# Tuning a nanobody against a DUF4258 protein

A methionine sits on a helix of the target, next to an arginine and close to a leucine and a phenylalanine, offering a binder a hydrophobic patch edged by loops. The target is a DUF4258 domain-containing protein from an Actinomycetota bacterium, possibly just one domain of it, and the binder is a 115-residue nanobody. All structures and binding effects here are computed predictions, not measurements.

Target sequence: MPPRPLLFTNHALQRMNERGVTPEDVVSAMRRPAGDPRPGSAGNHVVVGYASGGRLLRVVFASDGESVVTVIWVSS

Starting nanobody: EVQLVESGGGLVQAGESLRLSCAASGSTSSISEMGWYRQPPGKQREGVAAIYSGGSTEYAESVKGRFAISKANAKNTVYLQMNSLRPEDTAVYYCKVFVGDVFYWGQGTQVTVSS

Backbone model:
Amino acid sequence: MPPRPLLFTNHALQRMNERGVTPEDVVSAMRRPAGDPRPGSAGNHVVVGYASGGRLLRVVFASDGESVVTVIWVSS
Amino acid sequence: EVQLVESGGGLVQAGESLRLSCAASGSTSSISEMGWYRQPPGKQREGVAAIYSGGSTEYAESVKGRFAISKANAKNTVYLQMNSLRPEDTAVYYCKVFVGDVFYWGQGTQVTVSS
């Protein structure tokens, strides 16, 4: 199967802009998980990991497993 | 640059068990997530289980207590142990990994659970 890109919904992009989160922060969190991810309701997937600057970022995926639907700084 | 091969699917009766395997090859040293998704007949794909490079795991609520994800790092292989199977677990099961900034998916393996 060909590789599939990490996707961002329009809602995710809006939240990223509002909260100062870059796509690089999301990729960094995916590469460096913090070891306590929480599953989302109804099959959604949550990753908590270290963003580029070392802050913890919560990344919420849609059920398709490829689309980021929102991001939240865990501690600011 | 990562290839994934699933195996272990089949036809079983309700209450029985199956173990799925997914062998990853290629540029596997940077895999940070391995997981299982499934697509039931006529439905959208849904998450089943994930295991992260740090060893933590996560499960869909519908499979908690029945399914267990594990990995053998030396073999670049992730497993899904499926116990107490139900007809609603019938689906094509897909392996997924995150490498660098992209996802790779396997071709899928059919699991059919008859009553």
């Amino acid at each position: 199967m060909p590789p599939r890109p990490l996707l961002f919904t329009n809602h995710a992009l809006q939240r990223m802009n509002e909260r100062g989160v870059t796509p690089e922060d999301v990729v960094s969190a995916m590469r460096r998980p913090a070891g306590d991810p929480r599953p989302g309701s109804a099959g959604n997937h949550v990753v908590v990991g270290y963003a580029s600057g070392g802050r913890l970022l919560r990344v919420v995926f849609a059920s398709d497993g490829e689309s980021v639907v929102t991001v939240i700084w865990v501690s600011s | 640059e990562v290839q994934l091969v699933e195996s272990g699917g089949g036809l079983v009766q309700a209450g029985e068990s199956l173990r799925l395997s997914c062998a990853a090859s290629g540029s596997t040293s940077s895999i940070s997530e391995m997981g299982w998704y499934r697509q039931p007949p006529g439905k959208q794909r849904e998450g089943v289980a994930a295991i992260y490079s740090g060893g933590s795991t996560e499960y869909a609520e519908s499979v908690k207590g029945r399914f267990a994800i594990s990995k053998a790092n030396a073999k670049n292989t992730v497993y899904l142990q499926m116990n107490s199977l139900r007809p609603e677990d019938t689906a094509v099961y897909y392996c997924k990994v995150f490498v660098g900034d992209v996802f790779y998916w396997g071709q899928g393996t059919q699991v059919t659970v008859s009553s």

Numbering is sequential along each chain, not an antibody scheme. At the start, the binder's CDR3 lies across the target's Met30 patch and N-terminal loop, CDR1 meets Met30, Arg31 and His45, and CDR2 covers the loop around Pro33. Framework residues reach the target's Asp64 to Glu66. Each round makes replacements in the binder and compares the result with the incumbent, the best design so far.

## Round 1: Tyr52 to Asp, Phe103 to Tyr

The binder with Tyr52 to Asp and Phe103 to Tyr is a weaker predicted hit than the incumbent. In the starting design, Tyr52 rests on the target's Pro33, Pro37 and Val47. Phe103 contacts the target's Leu6, Met30, Phe61 and Glu66, and forms a backbone-to-backbone hydrogen bond with Arg4.

The variant has no reliable pose. Both replacements bring polar groups to largely hydrophobic surfaces, so either could be responsible.

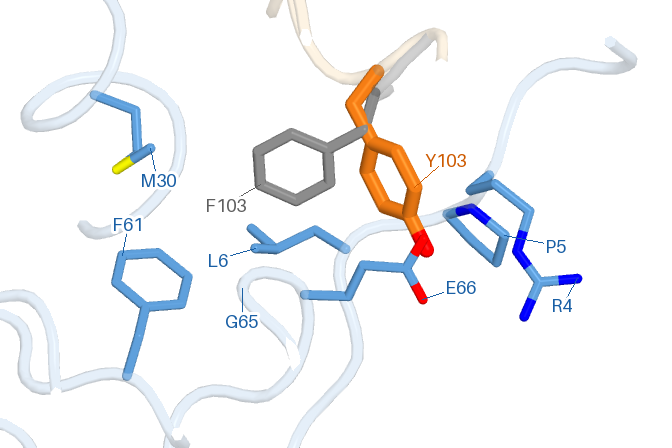
Phe103 to Tyr, overlaid on the earlier pose, with the old side chain gray, the new one orange and target residues including Leu6, Met30 and Phe61 blue. These views use one predicted model apiece and draw its polar contacts as dashes; the description keeps to bonds found in a majority of the models.

## Round 2: Ser32 to Ala, Glu33 to Gln, Phe98 to Asp

Within the binder, changing Ser32 to Ala, Glu33 to Gln and Phe98 to Asp decreases predicted affinity. Ser32 hydrogen-bonds to the backbone of the target's Met30 and touches Arg31, Glu33 hydrogen-bonds to His45, and Phe98 leans on Met30.

No dependable placement emerges for the variant. Losing a hydroxyl and putting a carboxylate beside methionine are plausible costs, but the replacements cannot be separated.

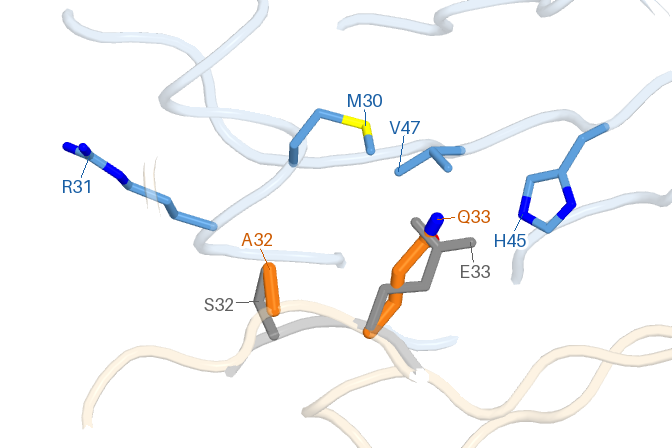
Glu33 to Gln and Ser32 to Ala, overlaid on the earlier pose, near the target's Met30, Arg31 and His45.

## Round 3: Tyr59 to Trp, Lys96 to Asp, Phe98 to Trp

According to the structural model, Tyr59 to Trp, Lys96 to Asp and Phe98 to Trp together decrease binding. Tyr59 only grazes the target's Pro39, whereas Lys96 hydrogen-bonds to the backbone of Gly65 and Phe98 contacts Met30.

The new pose is uncertain. Aspartate cannot stand in for lysine as a hydrogen-bond donor, though either bulky tryptophan might also be at fault.

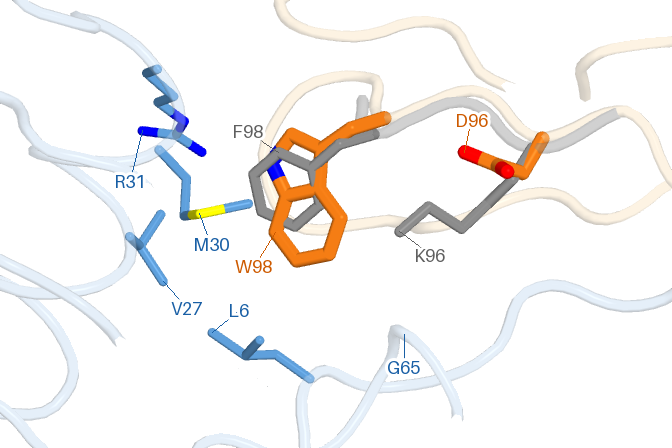
Phe98 to Trp and Lys96 to Asp, overlaid on the earlier pose, with the target's Leu6, Met30 and Gly65.

## Round 4: Tyr52 to Ile, Gly100 to Ser, Phe103 to Leu

If Tyr52 to Ile, Gly100 to Ser and Phe103 to Leu are introduced, the predicted verdict is impaired binding. Besides the two aromatic contacts from round 1, this involves Gly100, whose backbone hydrogen-bonds to the target's Arg31.

The variant cannot be placed with confidence. Serine may restrict a turn that glycine allows, or leucine may underfill the space around Met30.

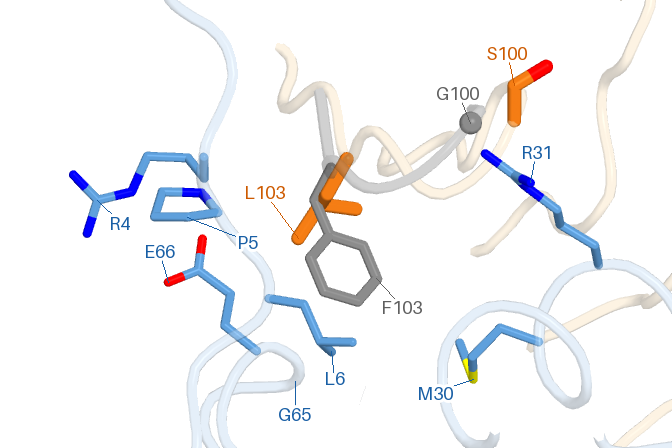
Phe103 to Leu and Gly100 to Ser, overlaid on the earlier pose, with the target's Leu6, Met30 and Arg31.

## Round 5: Glu33 to Leu, Phe98 to Trp

With Glu33 to Leu and Phe98 to Trp, the nanobody is a weaker predicted hit than the incumbent. Leucine cannot make Glu33's hydrogen bond to the target's His45, and tryptophan needs more room than Phe98 beside Met30. Without a trustworthy pose, neither explanation can be preferred.

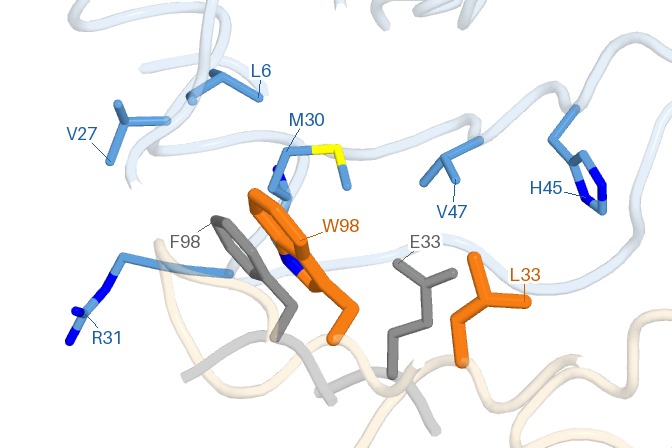
Phe98 to Trp and Glu33 to Leu beside the target's Met30, His45 and Val47.

## Round 6: Glu58 to Asp

Changing Glu58 to Asp leaves predicted affinity about the same. The shorter acid touches the target's Pro37 instead of Pro39, apparently an even trade. The starting design remains the incumbent.

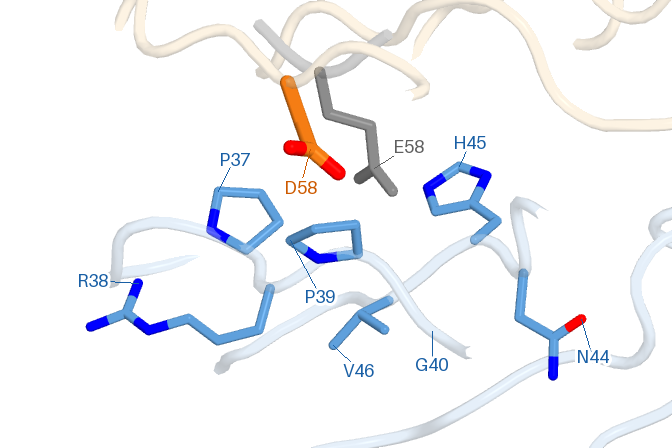
Glu58 to Asp near the target's Pro37 and Pro39.

## Round 7: Tyr52 to Ile, Tyr59 to His

In the structural model, Tyr52 to Ile with Tyr59 to His increases binding. Ile52 sits against the target's Pro33 and Gly35, giving up the tyrosine's contacts with Pro37 and Val47. His59 makes no lasting contact, where Tyr59 brushed Pro39. Elsewhere, the binder's Ser32 gains contact with the target's Pro33, and Glu58 hydrogen-bonds to the backbone of Gly40.

A compact hydrophobe may let this loop settle better, although His59 could share the credit. Ile52 also appeared in round 4, which points suspicion there toward the other replacements. Both changes carry forward.

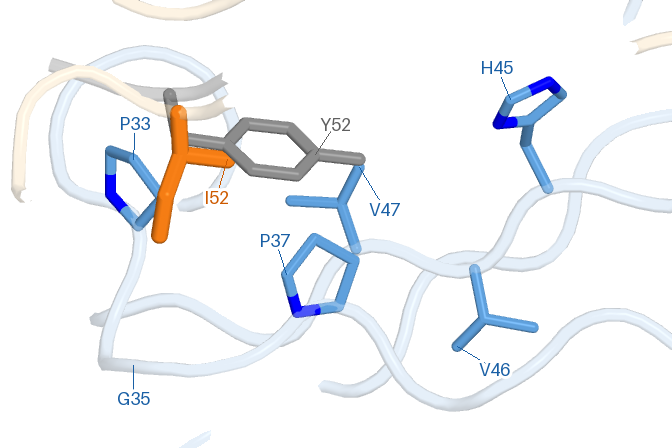
Tyr52 to Ile beside the target's Pro33, Gly35, Pro37 and Val47.

## Round 8: Val102 to Lys

If Val102 to Lys is introduced, the predicted verdict is severe impairment. Val102 lies against the target's Pro3 and Arg4, and the lysine variant finds no convincing pose. A positive charge near Arg4 might be a cost in this background, but that is only an inference.

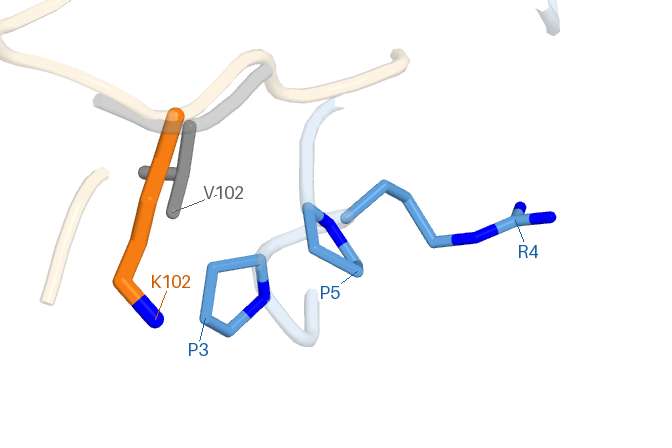
Val102 to Lys, overlaid on the earlier pose, beside the target's Pro3, Arg4 and Pro5.

## Round 9: Gly54 to Asp

The binder with Gly54 to Asp is a far weaker predicted hit than the incumbent. Gly54 has no persistent target contact and the variant has no reliable pose, so contacts do not explain the loss.

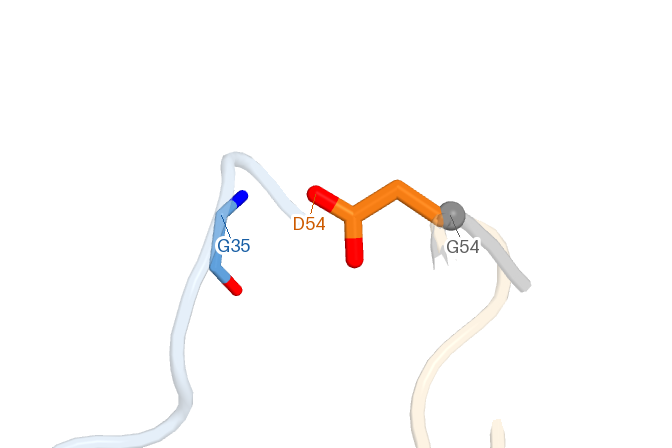
Gly54 to Asp, overlaid on the earlier pose, near the target's Gly35.

## Round 10: Glu33 to Ile, Gly54 to Asp, Val102 to Lys

Within the binder, changing Glu33 to Ile, Gly54 to Asp and Val102 to Lys increases predicted affinity. In the incumbent, Glu33 only skims the target's Met30, His45 and Val47, whereas Ile33 packs against Met30 and Val47. Asp54 gains a hydrogen bond to the backbone of the target's Gly35, and Lys102 keeps valine's contacts with Pro3 and Arg4. The binder's Glu58 loses its bond to Gly40.

Asp54 and Lys102 each fared badly alone, so neither is simply forbidden. Swapping an acid for a hydrophobe beside Met30 may secure the interface enough to accommodate them, but Ile33 is not tested by itself. All three carry forward.

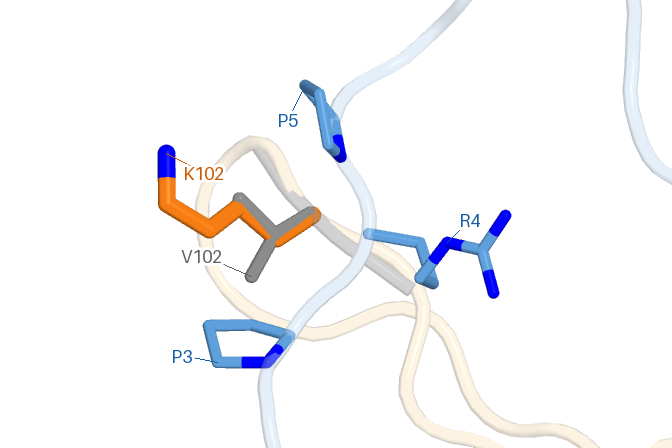
Val102 to Lys against the target's Pro3, Arg4 and Pro5.

## Round 11: Ser32 to Asn, Ser53 to Leu, Ser56 to Gln

According to the model, Ser32 to Asn, Ser53 to Leu and Ser56 to Gln sharply decrease binding. Asn32 hydrogen-bonds to the backbone of the target's Arg31 instead of Met30 and loses contact with Pro33. Leu53 packs against Pro33 and Ala34, where serine only grazed Pro33. Gln56 remains marginal, brushing Asp36 as well as Gly35.

Meanwhile, the binder's Ile52 loses the target's Ala34, Asp54 loses its bond to Gly35, and Glu58 ends up near the like-charged Asp36. The larger side chains seem to gain contact at their neighbors' expense.

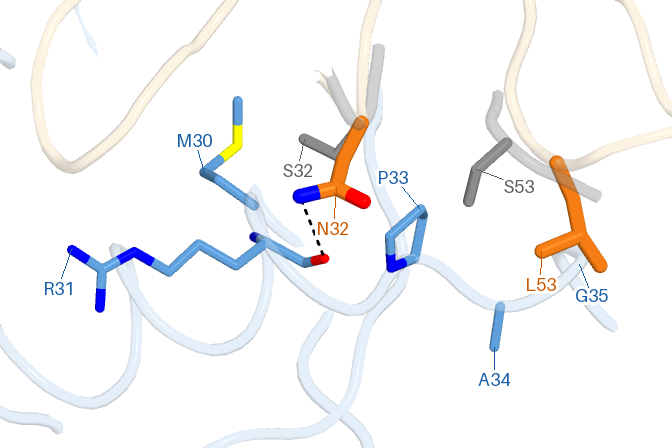
Ser32 to Asn and Ser53 to Leu near the target's Met30, Arg31, Pro33 and Ala34.

## Round 12: Phe103 to Tyr

If Phe103 to Tyr is introduced alone, the expected verdict is a large loss of binding. Phe103 nestles among the target's Leu6, Met30 and Phe61 while its backbone pairs with Arg4. The tyrosine variant has no credible pose. The only difference is a hydroxyl, suggesting that this hydrophobic site lacks the room or a polar partner for it.

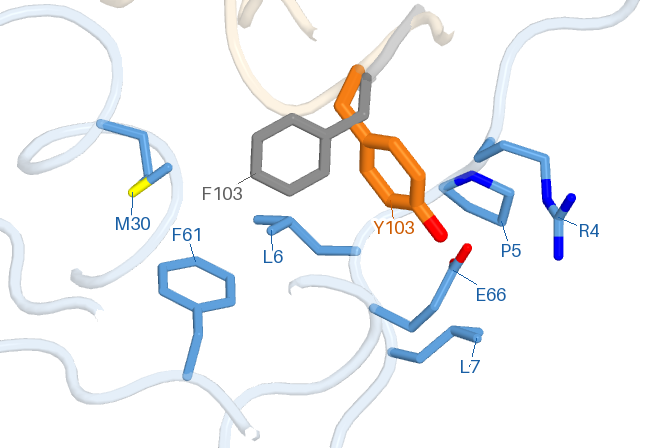
Phe103 to Tyr, overlaid on the earlier pose, among the target's Leu6, Met30 and Phe61.

## Round 13: Ile52 to Met, Phe98 to Trp, Lys102 to Gly

With Ile52 to Met, Phe98 to Trp and Lys102 to Gly, the binder is a far weaker predicted hit than the incumbent. Met52 keeps the target's Pro33 but loses Ala34. Trp98 contacts Leu6 and Met30, as phenylalanine did. Gly102 hardly reaches Pro3 and Arg4, which lysine covered.

The pose shifts. The binder's Phe103 leaves the target's Leu6 and gains packing with Arg4, Asp101 loses Val27, and Arg45 stops packing against Glu66. New contacts between the binder's Glu1 and the target's Met1 apparently do not compensate.

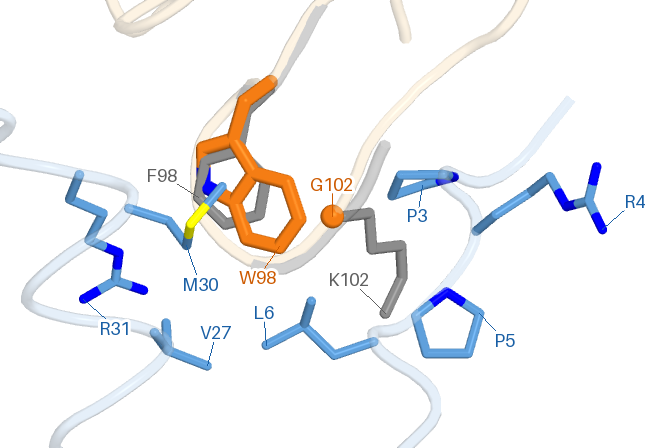
Phe98 to Trp and Lys102 to Gly with the target's Pro3, Arg4, Leu6 and Met30.

## Round 14: Val99 to Ser

Changing Val99 to Ser increases predicted affinity. Neither residue makes steady contact with the target, so the contacts offer no explanation. Serine might suit the shape or solvent exposure of CDR3 better. This variant becomes the incumbent.

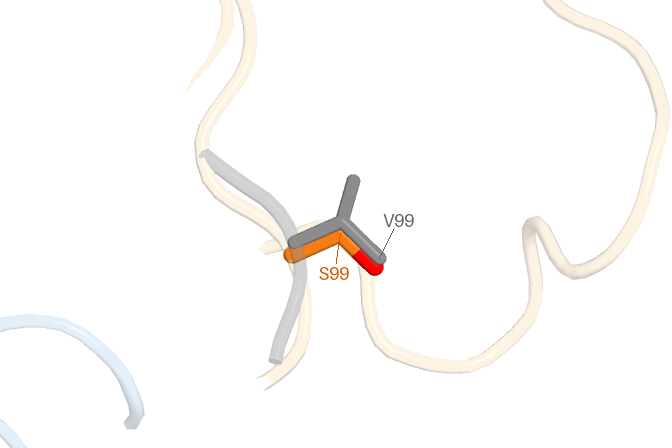
Val99 to Ser, with no target residue close enough to be drawn.

## Round 15: Ile33 to His, Phe98 to Met

According to the structural model, Ile33 to His with Phe98 to Met greatly decreases binding. Ile33 covers the target's Met30, Pro33 and Val47, and Phe98 covers Leu6 and Met30. No dependable pose remains. A polar ring and a flexible chain may fit this surface less well, though their effects are not separated.

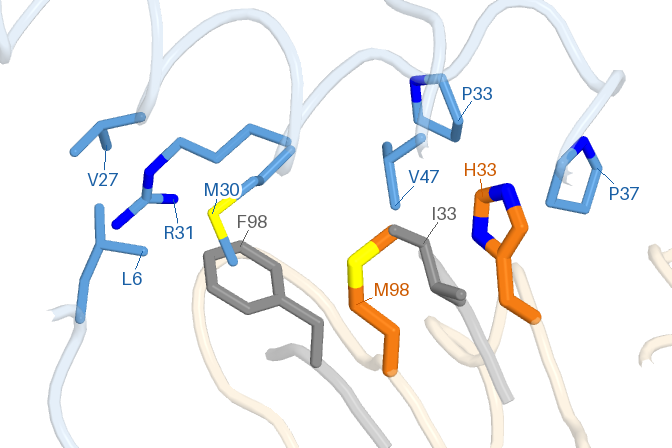
Phe98 to Met and Ile33 to His around the target's Leu6, Met30, Pro33 and Val47.

## Round 16: Ala50 to Leu, Phe98 to Trp, Asp101 to Leu

If Ala50 to Leu, Phe98 to Trp and Asp101 to Leu are introduced, binding is predicted to be badly impaired. Ala50 sits against the target's Asn44 and Phe98 against Leu6 and Met30, while Asp101 lightly touches Pro5, Leu6, Val27 and Arg31. The variant's placement is unresolved. Crowding at position 50 or 98 is plausible but unproven.

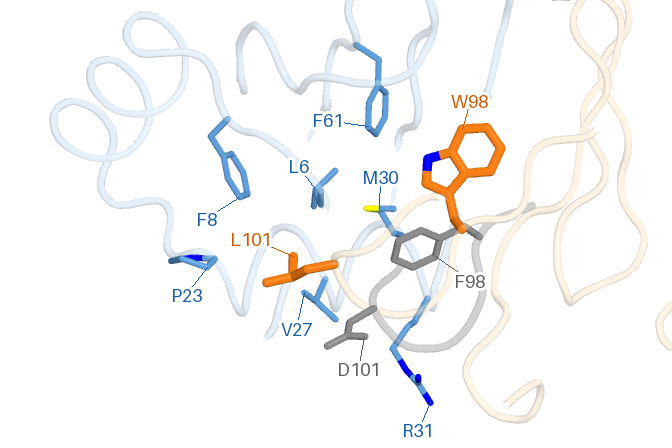
Asp101 to Leu and Phe98 to Trp near the target's Leu6, Val27, Met30 and Arg31.

## Round 17: Ser32 to Asp, Phe103 to Asn

The binder with Ser32 to Asp and Phe103 to Asn is a far weaker predicted hit than the incumbent, and it has no reliable pose. Aspartate lacks the hydroxyl that Ser32 can offer the backbone of the target's Met30. Asparagine replaces the ring among Leu6, Met30 and Phe61 with a small amide. Either could account for the loss.

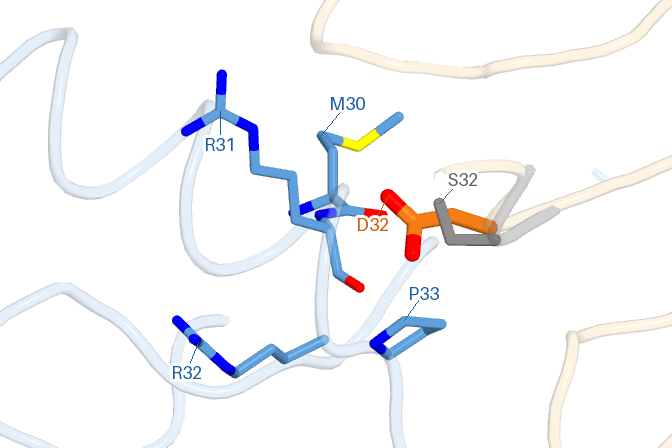
Ser32 to Asp, overlaid on the earlier pose, beside the target's Met30, Arg31 and Pro33.

## The resulting nanobody

The best design is the one from round 14, carrying Glu33 to Ile, Tyr52 to Ile, Gly54 to Asp, Tyr59 to His, Val99 to Ser and Val102 to Lys. It is predicted to bind far better than the start, with moderate confidence in the interface.

Final sequence: EVQLVESGGGLVQAGESLRLSCAASGSTSSISIMGWYRQPPGKQREGVAAIISDGSTEHAESVKGRFAISKANAKNTVYLQMNSLRPEDTAVYYCKVFSGDKFYWGQGTQVTVSS

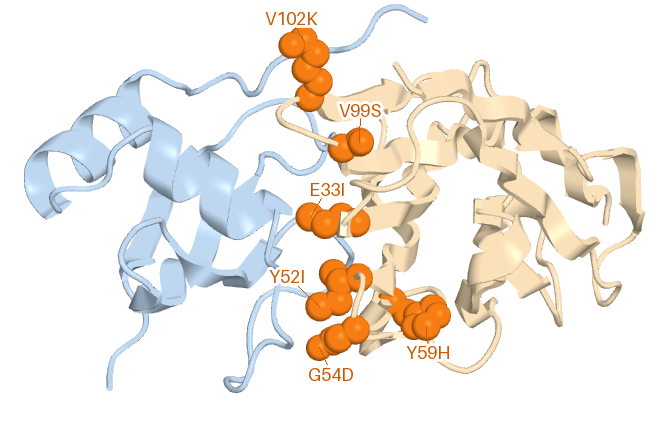
The final complex, with the target pale blue, the binder pale orange and side chains that differ from the start shown as orange spheres.

## What this target wants

The predictions favor hydrophobic cover around the target's Met30. That means phenylalanine at binder position 103 against Leu6, Met30 and Phe61, phenylalanine at 98 against Leu6 and Met30, and isoleucine at 33 against Met30, Pro33 and Val47. A compact Ile52 suits the target's Pro33 and Ala34, and position 102 appears to need a side chain that reaches Pro3 and Arg4.

Around that core, the models retain hydrogen bonds from the binder's Ser32 to the target's Met30, Gly100 to Arg31, Phe103 to Arg4 and Lys96 to Gly65. The binder's Trp36, Tyr37 and Ala49 hydrogen-bond to the target's Asn44, and its Arg45 forms a salt bridge with Glu66. Serine is favored over valine at binder position 99, despite making no steady contact.

The clearest thing to avoid is tyrosine at 103. Every variant altering binder position 32 or 98 is also predicted to be worse, though always alongside other replacements. Asp54 and Lys102 are favored only in combination with each other and Ile33, so the predictions give no support for transplanting either alone.